The target is a YlxR domain-containing protein from Cyanophyceae.

Target sequence: MTPPRQRTTQKHKMPPGTRRCLSCRTLAPREQFWRVVRLFPSHQVVLDQGMGRSAYLCPRRECLQQAQQKNRLGKVLKTPIPPEIYATLWARITIPDPVPDTHLPNAQSDPQYRESGGHG

Starting minibinder sequence: QSMEEYAEIAKALYEEIDEKLRDPNLSPEEREFFREARKKLRLFVGYYEAAGGSAEEMRKILGMSKKEFREFMRKFVNLLKKTKKELAQ

This is the structural model for those sequences.
């Protein structure tokens, strides 16, 4: 569980390289999150890399479940989220293997960050 | 067999494929087959989890008609059988 004290209500500024989980709102270095990107200008949704509007999510079951149930990714990225995105993220949790997800456009990534992500 | 059983089989075969892909003596054809099978198995588990274990929800997530989903499942079961056969060599 991400520490609550890293979840801030500061609206003006975040430290460089710090992002907020879209579900639990914990602040942490961006390397600790999965990144979901709506690519500019195609609006294709990809994981981890690419240029465009982005949302960040803890690589944790609870955070993914909330994001999916409430369509948080769709709301923040202002685009429909292909079901393949959710399937891929669930696969990472269920089979935590560092094998890249090549069925999605540009889903290249290192092992997940955090406690499990850095080791899975 | 149930969706849960298929997901468990897929997870087990995934692990066996991972081990098999460490074999430097695989032919290029075998290596390609196992890479594709591994990808399909992991994605199946992902859809199963995204659907909360429900076949009907999985069908909806995949955007398939009931007929298309039956064919999808038939092909997946054939992949499981073929994968087991190829791993036994």
């Amino acid at each position: 569980m991400t520490p609550p004290r890293q979840r801030t209500t500061q609206k003006h500024k975040m430290p460089p390289g710090t992002r907020r989980c879209l579900s639990c709102r914990t602040l942490a270095p961006r390397e600790q999150f999965w990144r979901v990107v709506r690519l500019f200008p195609s609006h294709q949704v990809v994981l981890d890399q690419g240029m465009g509007r982005s949302a960040y999510l803890c690589p944790r079951r609870e955070c993914l479940q909330q994001a999916q149930q409430k369509n948080r990714l769709g709301k923040v990225l202002k685009t429909p989220i292909p079901p393949e995105i959710y399937a891929t993220l669930w696969a990472r949790i269920t089979i935590p293997d560092p094998v890249p997800d090549t069925h999605l456009p540009n889903a290249q990534s290192d092992p997940q960050y955090r406690e499990s992500g850095g080791h899975g | 067999q149930s969706m849960e059983e298929y997901a468990e089989i897929a997870k087990a075969l995934y692990e066996e494929i991972d081990e098999k892909l460490r074999d430097p003596n695989l032919s290029p054809e075998e290596r390609e087959f196992f890479r594709e099978a591994r990808k399909k198995l992991r994605l199946f588990v992902g859809y199963y989890e995204a659907a909360g274990g429900s076949a009907e929800e999985m069908r909806k997530i995949l955007g398939m008609s009931k007929k298309e989903f039956r064919e999808f499942m038939r092909k997946f079961v054939n992949l499981l059988k073929k994968t087991k056969k190829e791993l036994a060599q």

All structures and effects on binding described here are computed, not measured.

## Step 1: K11I

Is K11I predicted to be deleterious to binding? Yes, severely. In the starting design, K11 on the binder's first helix rests against the target's I95. Isoleucine might seem a natural partner for that hydrophobic residue, yet the variant has no reliable bound arrangement. Lysine's reach or charge may matter here.

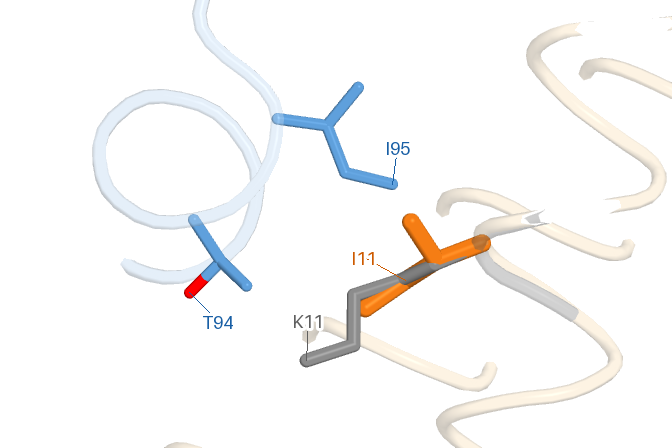
K11I laid onto the earlier pose near the target's T94 and I95, with the old side chain gray, the new one orange and target residues blue. Throughout, dashed lines are the polar contacts of just the one model drawn; the description keeps to bonds found in a majority of the models.

## Step 2: K39R

Could K39R cost the binder some of its predicted grip? Yes, the grip loosens. K39, on the binder's second helix, has no consistent contact with the target, and arginine preserves its charge. Even so, the variant cannot be placed with confidence, which the contacts do not explain. The starting design remains the running best.

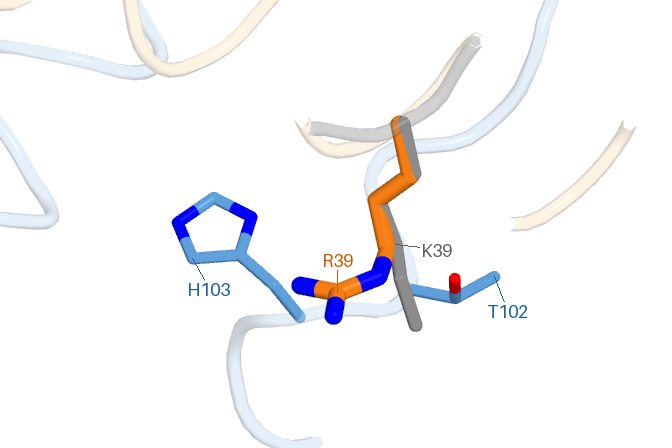
K39R laid onto the earlier pose, with the target's T102 and H103.

## Step 3: L43R

Would L43R strengthen the modelled grip? Yes, and the variant becomes the running best. Leucine, on the second helix, lies against the target's A87, whereas arginine finds no regular partner and the binder shifts position.

The binder's Y14 now hydrogen-bonds to the target's P96 backbone, while its D18 and R38 meet the target's V99 and P98, respectively. D18 also escapes an unfavorable closeness to the target's like-charged D97. In exchange, the binder's R42 loses a hydrogen bond to the target's I95 backbone, and its Y47 leaves the target's P83. The benefit probably comes from this reseating, perhaps helped by positive charge near an acidic stretch of the target.

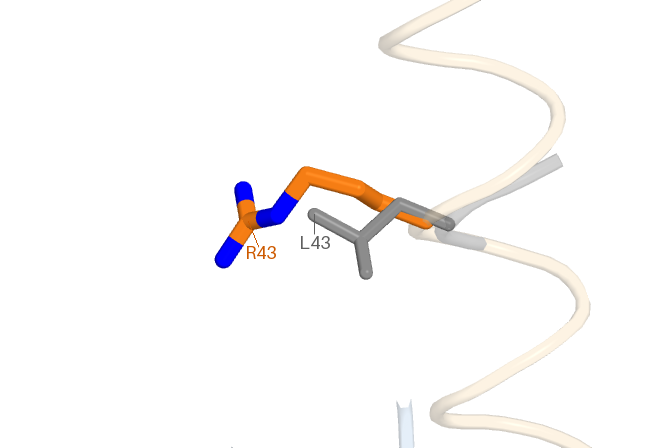
L43R, with the old binder laid onto the new pose and no target residue close enough to be drawn.

## Step 4: E49I

For predicted binding, is the E49I variant an upgrade or a downgrade? A large downgrade. E49, on the second helix, forms a salt bridge with the target's R61 and leans on its W90 and T94. Isoleucine keeps the latter two contacts but has no charge for the bridge. The pose moves, and the binder's A50 trades the target's W90 for A87, while its R42 regains the bond to the target's I95 backbone. A short, branched side chain may fit this surface poorly.

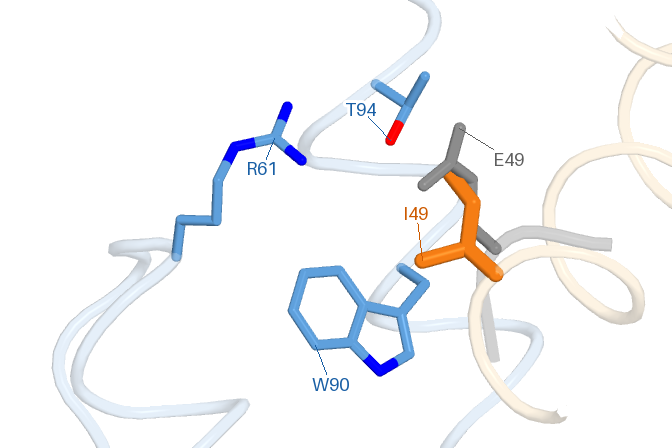
E49I with the target's R61, W90 and T94.

## Step 5: R31Y

Is R31Y expected to harm binding? Yes. R31, on the second helix, forms a salt bridge with the target's D101, and tyrosine makes no lasting contact in its place. The binder's R35 also loses its bridge to that aspartate, and its R38 loses a hydrogen bond to the target's V99 backbone. A new contact between the binder's K11 and the target's T94 does not compensate. R31 seems to help hold this acidic loop against the binder.

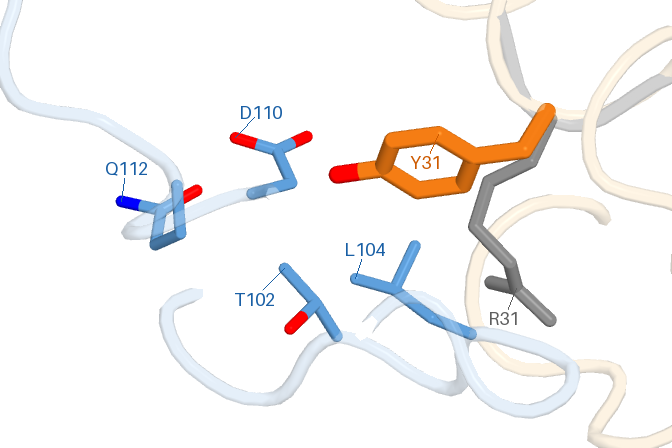
R31Y, with the old binder laid onto the new pose, and the target's T102, L104, D110 and Q112.

## Step 6: E49Y

Could E49Y loosen the computed grip? No, the grip tightens, and the running best becomes L43R/E49Y. Like isoleucine, tyrosine gives up the salt bridge to the target's R61 while staying against its W90 and T94. The bridge is therefore dispensable, and its loss alone cannot explain step 4. A broad, flat ring probably covers the tryptophan and threonine better than either glutamate or isoleucine does.

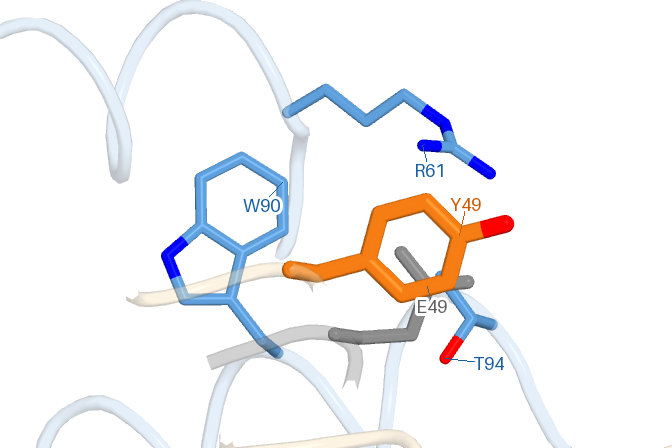
E49Y with the target's R61, W90 and T94.

## Step 7: R43Y

Would R43Y give a stronger predicted hold on the target? No, a much weaker one. Neither side chain keeps a regular contact with the target, but with tyrosine the binder's Y14 and R42 both lose their hydrogen bonds to the target's P96 backbone. Position 43 appears to influence how the binder sits, even without a direct partner.

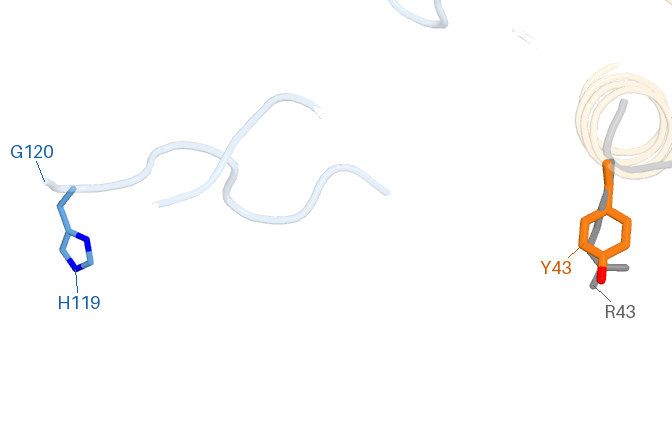
R43Y with the target's H119 and G120.

## Step 8: K39R

On the present running best, is K39R a predicted upgrade or a downgrade? Neither; it is a sideways move and is not kept. Both side chains lack a stable partner, and the binder's K11 slips off the target's I95. The same replacement hurts in step 2, so its effect seems to depend on the rest of the design.

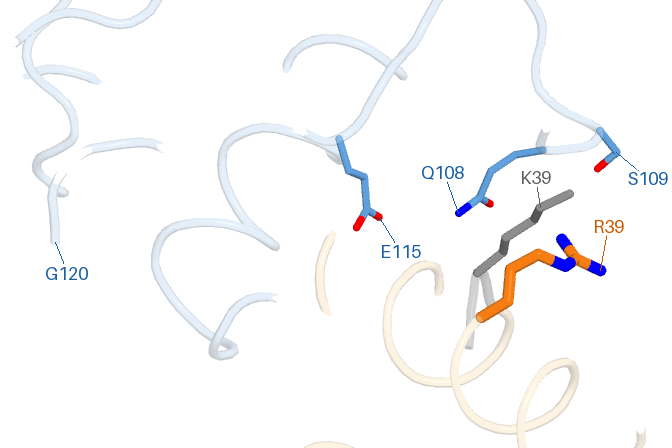
K39R with the target's Q108, S109, E115 and G120.

## Step 9: Y49W

Is Y49W deleterious to modelled binding? No, it is about neutral, and tyrosine stays. Tryptophan covers the same target residues, W90 and T94, which supports the idea that an aromatic ring suits this spot. The larger ring brings no net gain, and the binder's K11, Y14 and R38 lose their respective contacts with the target's I95, P96 and P98.

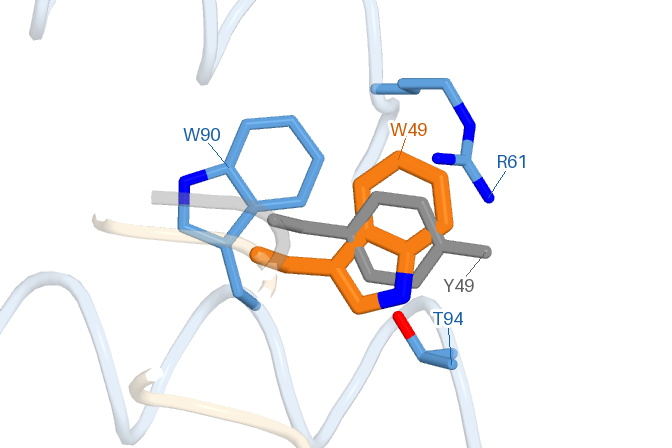
Y49W with the target's R61, W90 and T94.

## Step 10: G46Y

Could G46Y cost the binder some of its expected grip? Yes, a great deal. G46, on the second helix, only grazes the target's A87, W90 and A91. With tyrosine, no dependable complex emerges. The light contact may look like room to fill, but glycine's lack of a side chain is probably what lets the binder and target helices approach so closely.

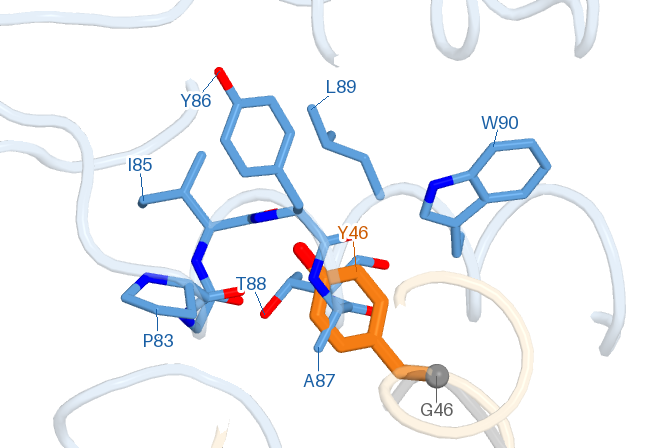
G46Y laid onto the earlier pose, with the target's P83 through W90.

## Step 11: R43E

Would R43E strengthen predicted binding? No, it weakens it. Glutamate, like arginine, has no settled partner. The binder's K11, Y14 and R38 come away from the target's I95, P96 and P98, although its R22 reaches the target's V99. Arginine outperforms leucine, tyrosine and glutamate here, which suggests a preference for positive charge. Charge cannot be the whole story, since uncharged tyrosine is the more damaging replacement.

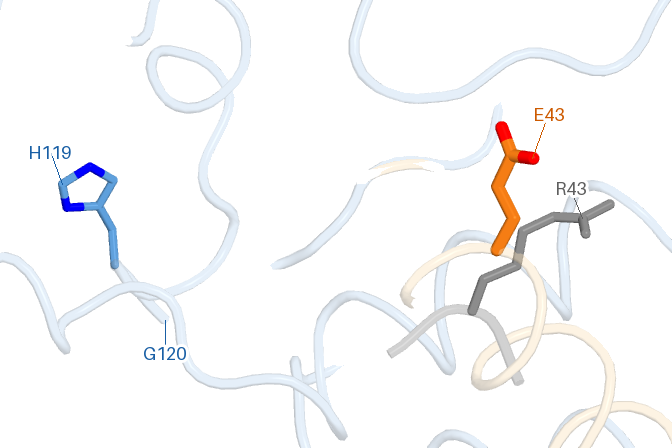
R43E with the target's H119 and G120.

## Step 12: R42A

Is the R42A variant an upgrade or a downgrade in computed binding? A steep downgrade. R42, on the second helix, lies against the target's A91 and I95, hydrogen-bonds to the backbone of I95 and P96, and forms a salt bridge with D97. Alanine retains only the contact with I95, and the binder moves. Arginine's long stem and charged tip apparently anchor the region where the target's helix gives way to a loop.

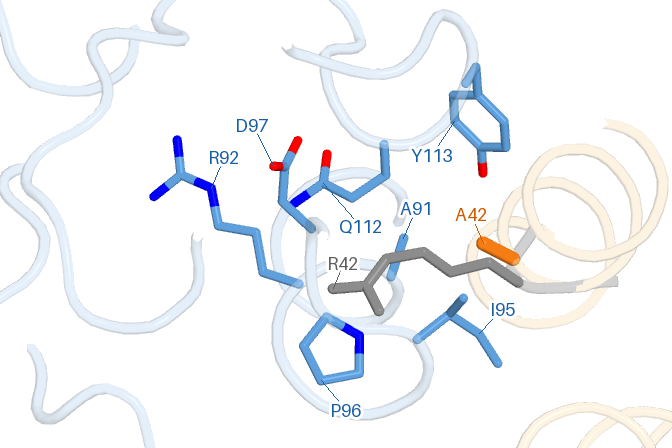
R42A with the target's A91, R92, I95, P96 and D97 among the residues shown.

## Step 13: A50M

Is A50M predicted to be detrimental? No; it is advantageous, and the running best becomes L43R/E49Y/A50M. A50, on the second helix, touches the target's Y86 and makes a backbone hydrogen bond to its Q68. Methionine keeps both and extends its packing to the target's Q68, P83, A87 and W90. The binder's R43 also comes to rest against the target's E84. A long, flexible, nonpolar side chain probably fills a largely hydrophobic hollow that alanine leaves open.

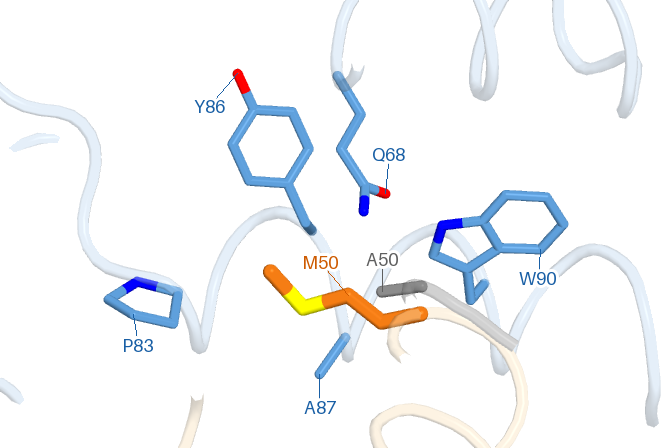
A50M with the target's Q68, P83, Y86, A87 and W90.

## Step 14: G46L

Could G46L weaken the modelled grip? Yes, sharply. Glycine's faint contact with the target's A87, W90 and A91 gives way to a complex with no trustworthy arrangement. Leucine is smaller than tyrosine and chemically suited to this nonpolar patch, so the shared result points to a lack of space.

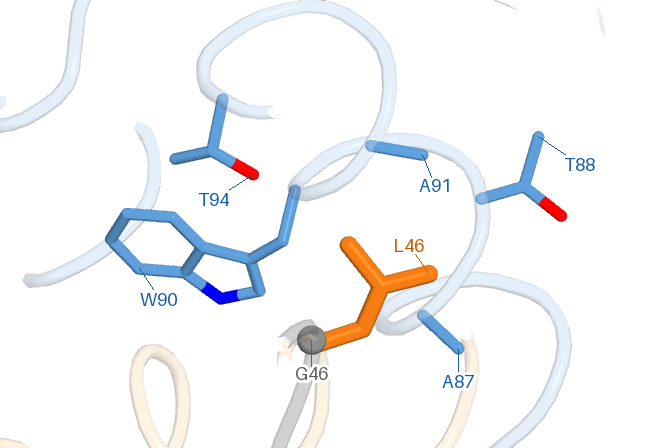
G46L with the target's A87, T88, W90, A91 and T94.

## Step 15: L21P

Would L21P improve the predicted grip? No, the grip becomes far weaker. L21, on the binder's first helix, just brushes the target's D101, and proline loses even that. The pose changes, and the salt bridge between the binder's R42 and the target's D97 breaks. Proline tends to disrupt helices, and removing leucine may also disturb the binder's internal packing.

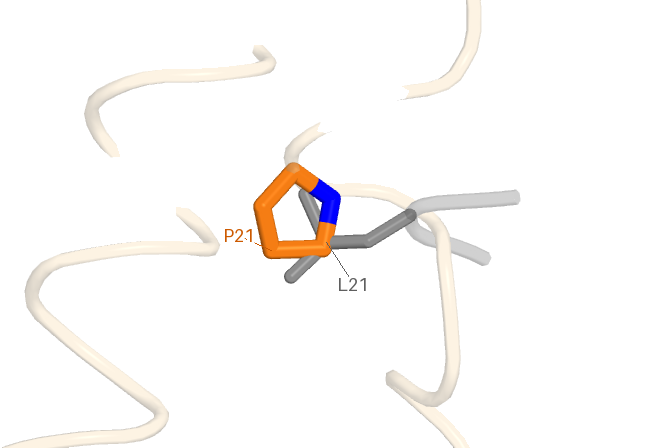
L21P, with the old binder laid onto the new pose and no target residue near enough to be drawn.

## Step 16: L21K

For expected binding, is L21K an upgrade or a downgrade? A major downgrade. Lysine could in principle pair with the target's D101, but it forms no persistent contact. The binder shifts again, and its R43 leaves the target's E84. Since lysine is comfortable in helices, helix breaking cannot account for both results at this position. More likely, leucine's hydrophobic bulk helps keep the binder in shape.

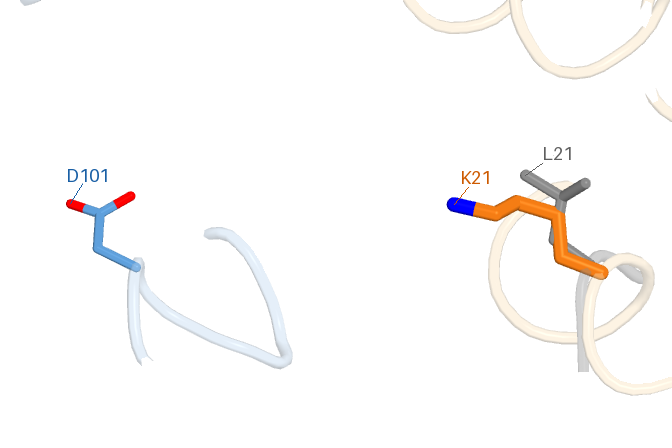
L21K with the target's D101.

## Step 17: K11Y

Is K11Y deleterious to predicted binding? Yes, strongly, so the running best is unchanged. Tyrosine sits against the target's I95 just as lysine does, and the binder's D18 even gains a hydrogen bond to the target's V99 backbone. These contacts do not explain the decline. Together with K11I, the result suggests that lysine's charge or flexibility matters more than added hydrophobic surface.

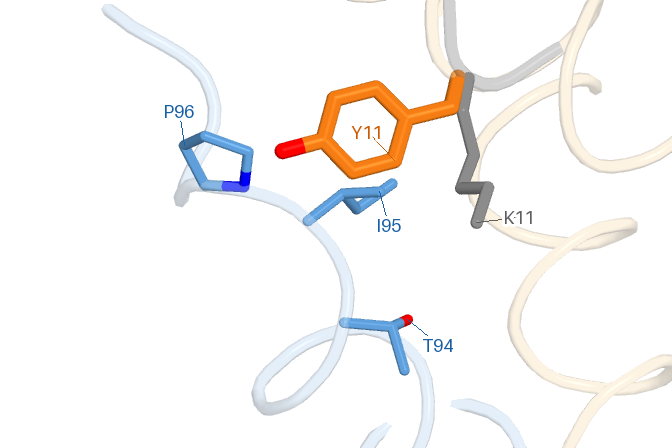
K11Y with the target's T94, I95 and P96.

## The overall best design

The best design carries L43R/E49Y/A50M. It is predicted to bind far better than the starting design, with a confidently modelled interface.

Final sequence: QSMEEYAEIAKALYEEIDEKLRDPNLSPEEREFFREARKKLRRFVGYYYMAGGSAEEMRKILGMSKKEFREFMRKFVNLLKKTKKELAQ

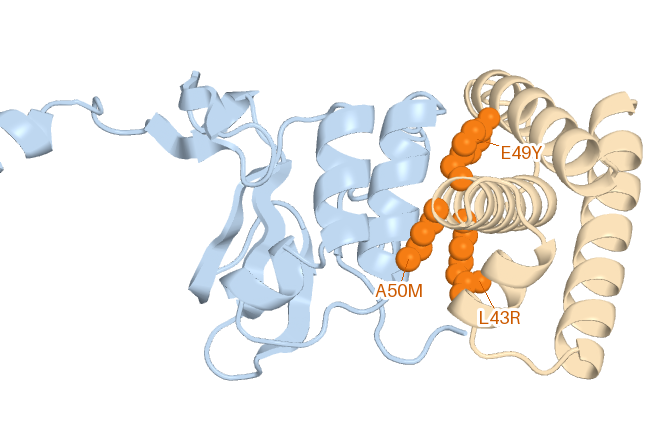
The whole final complex, with the target pale blue, the binder pale orange and the side chains that differ from the start as orange spheres.

## What the target wants from a binder

Against the target's helical surface, the predictions favor an aromatic ring at binder position 49, over the target's W90 and T94, and methionine at 50, among the target's Q68, P83, Y86, A87 and W90. They favor glycine at 46, where space appears tight, and arginine at 43, which in the final design forms a salt bridge with the target's E84.

Along the target's acidic loop, they favor arginine at binder position 42, for the target's P96 backbone and D97, and at 31, for its D101. Lysine is preferred at 11, beside the target's I95, and leucine at 21, probably as structural support. The binder's Y14, D18, R22 and R38 also contact this loop, and its V45, Y47 and I61 meet the helical surface, but none of these is tested by replacement.

The predictions argue against bulk at binder position 46, isoleucine at 49, isoleucine or tyrosine at 11, proline or lysine at 21, and giving up the arginines at 31, 42 and 43.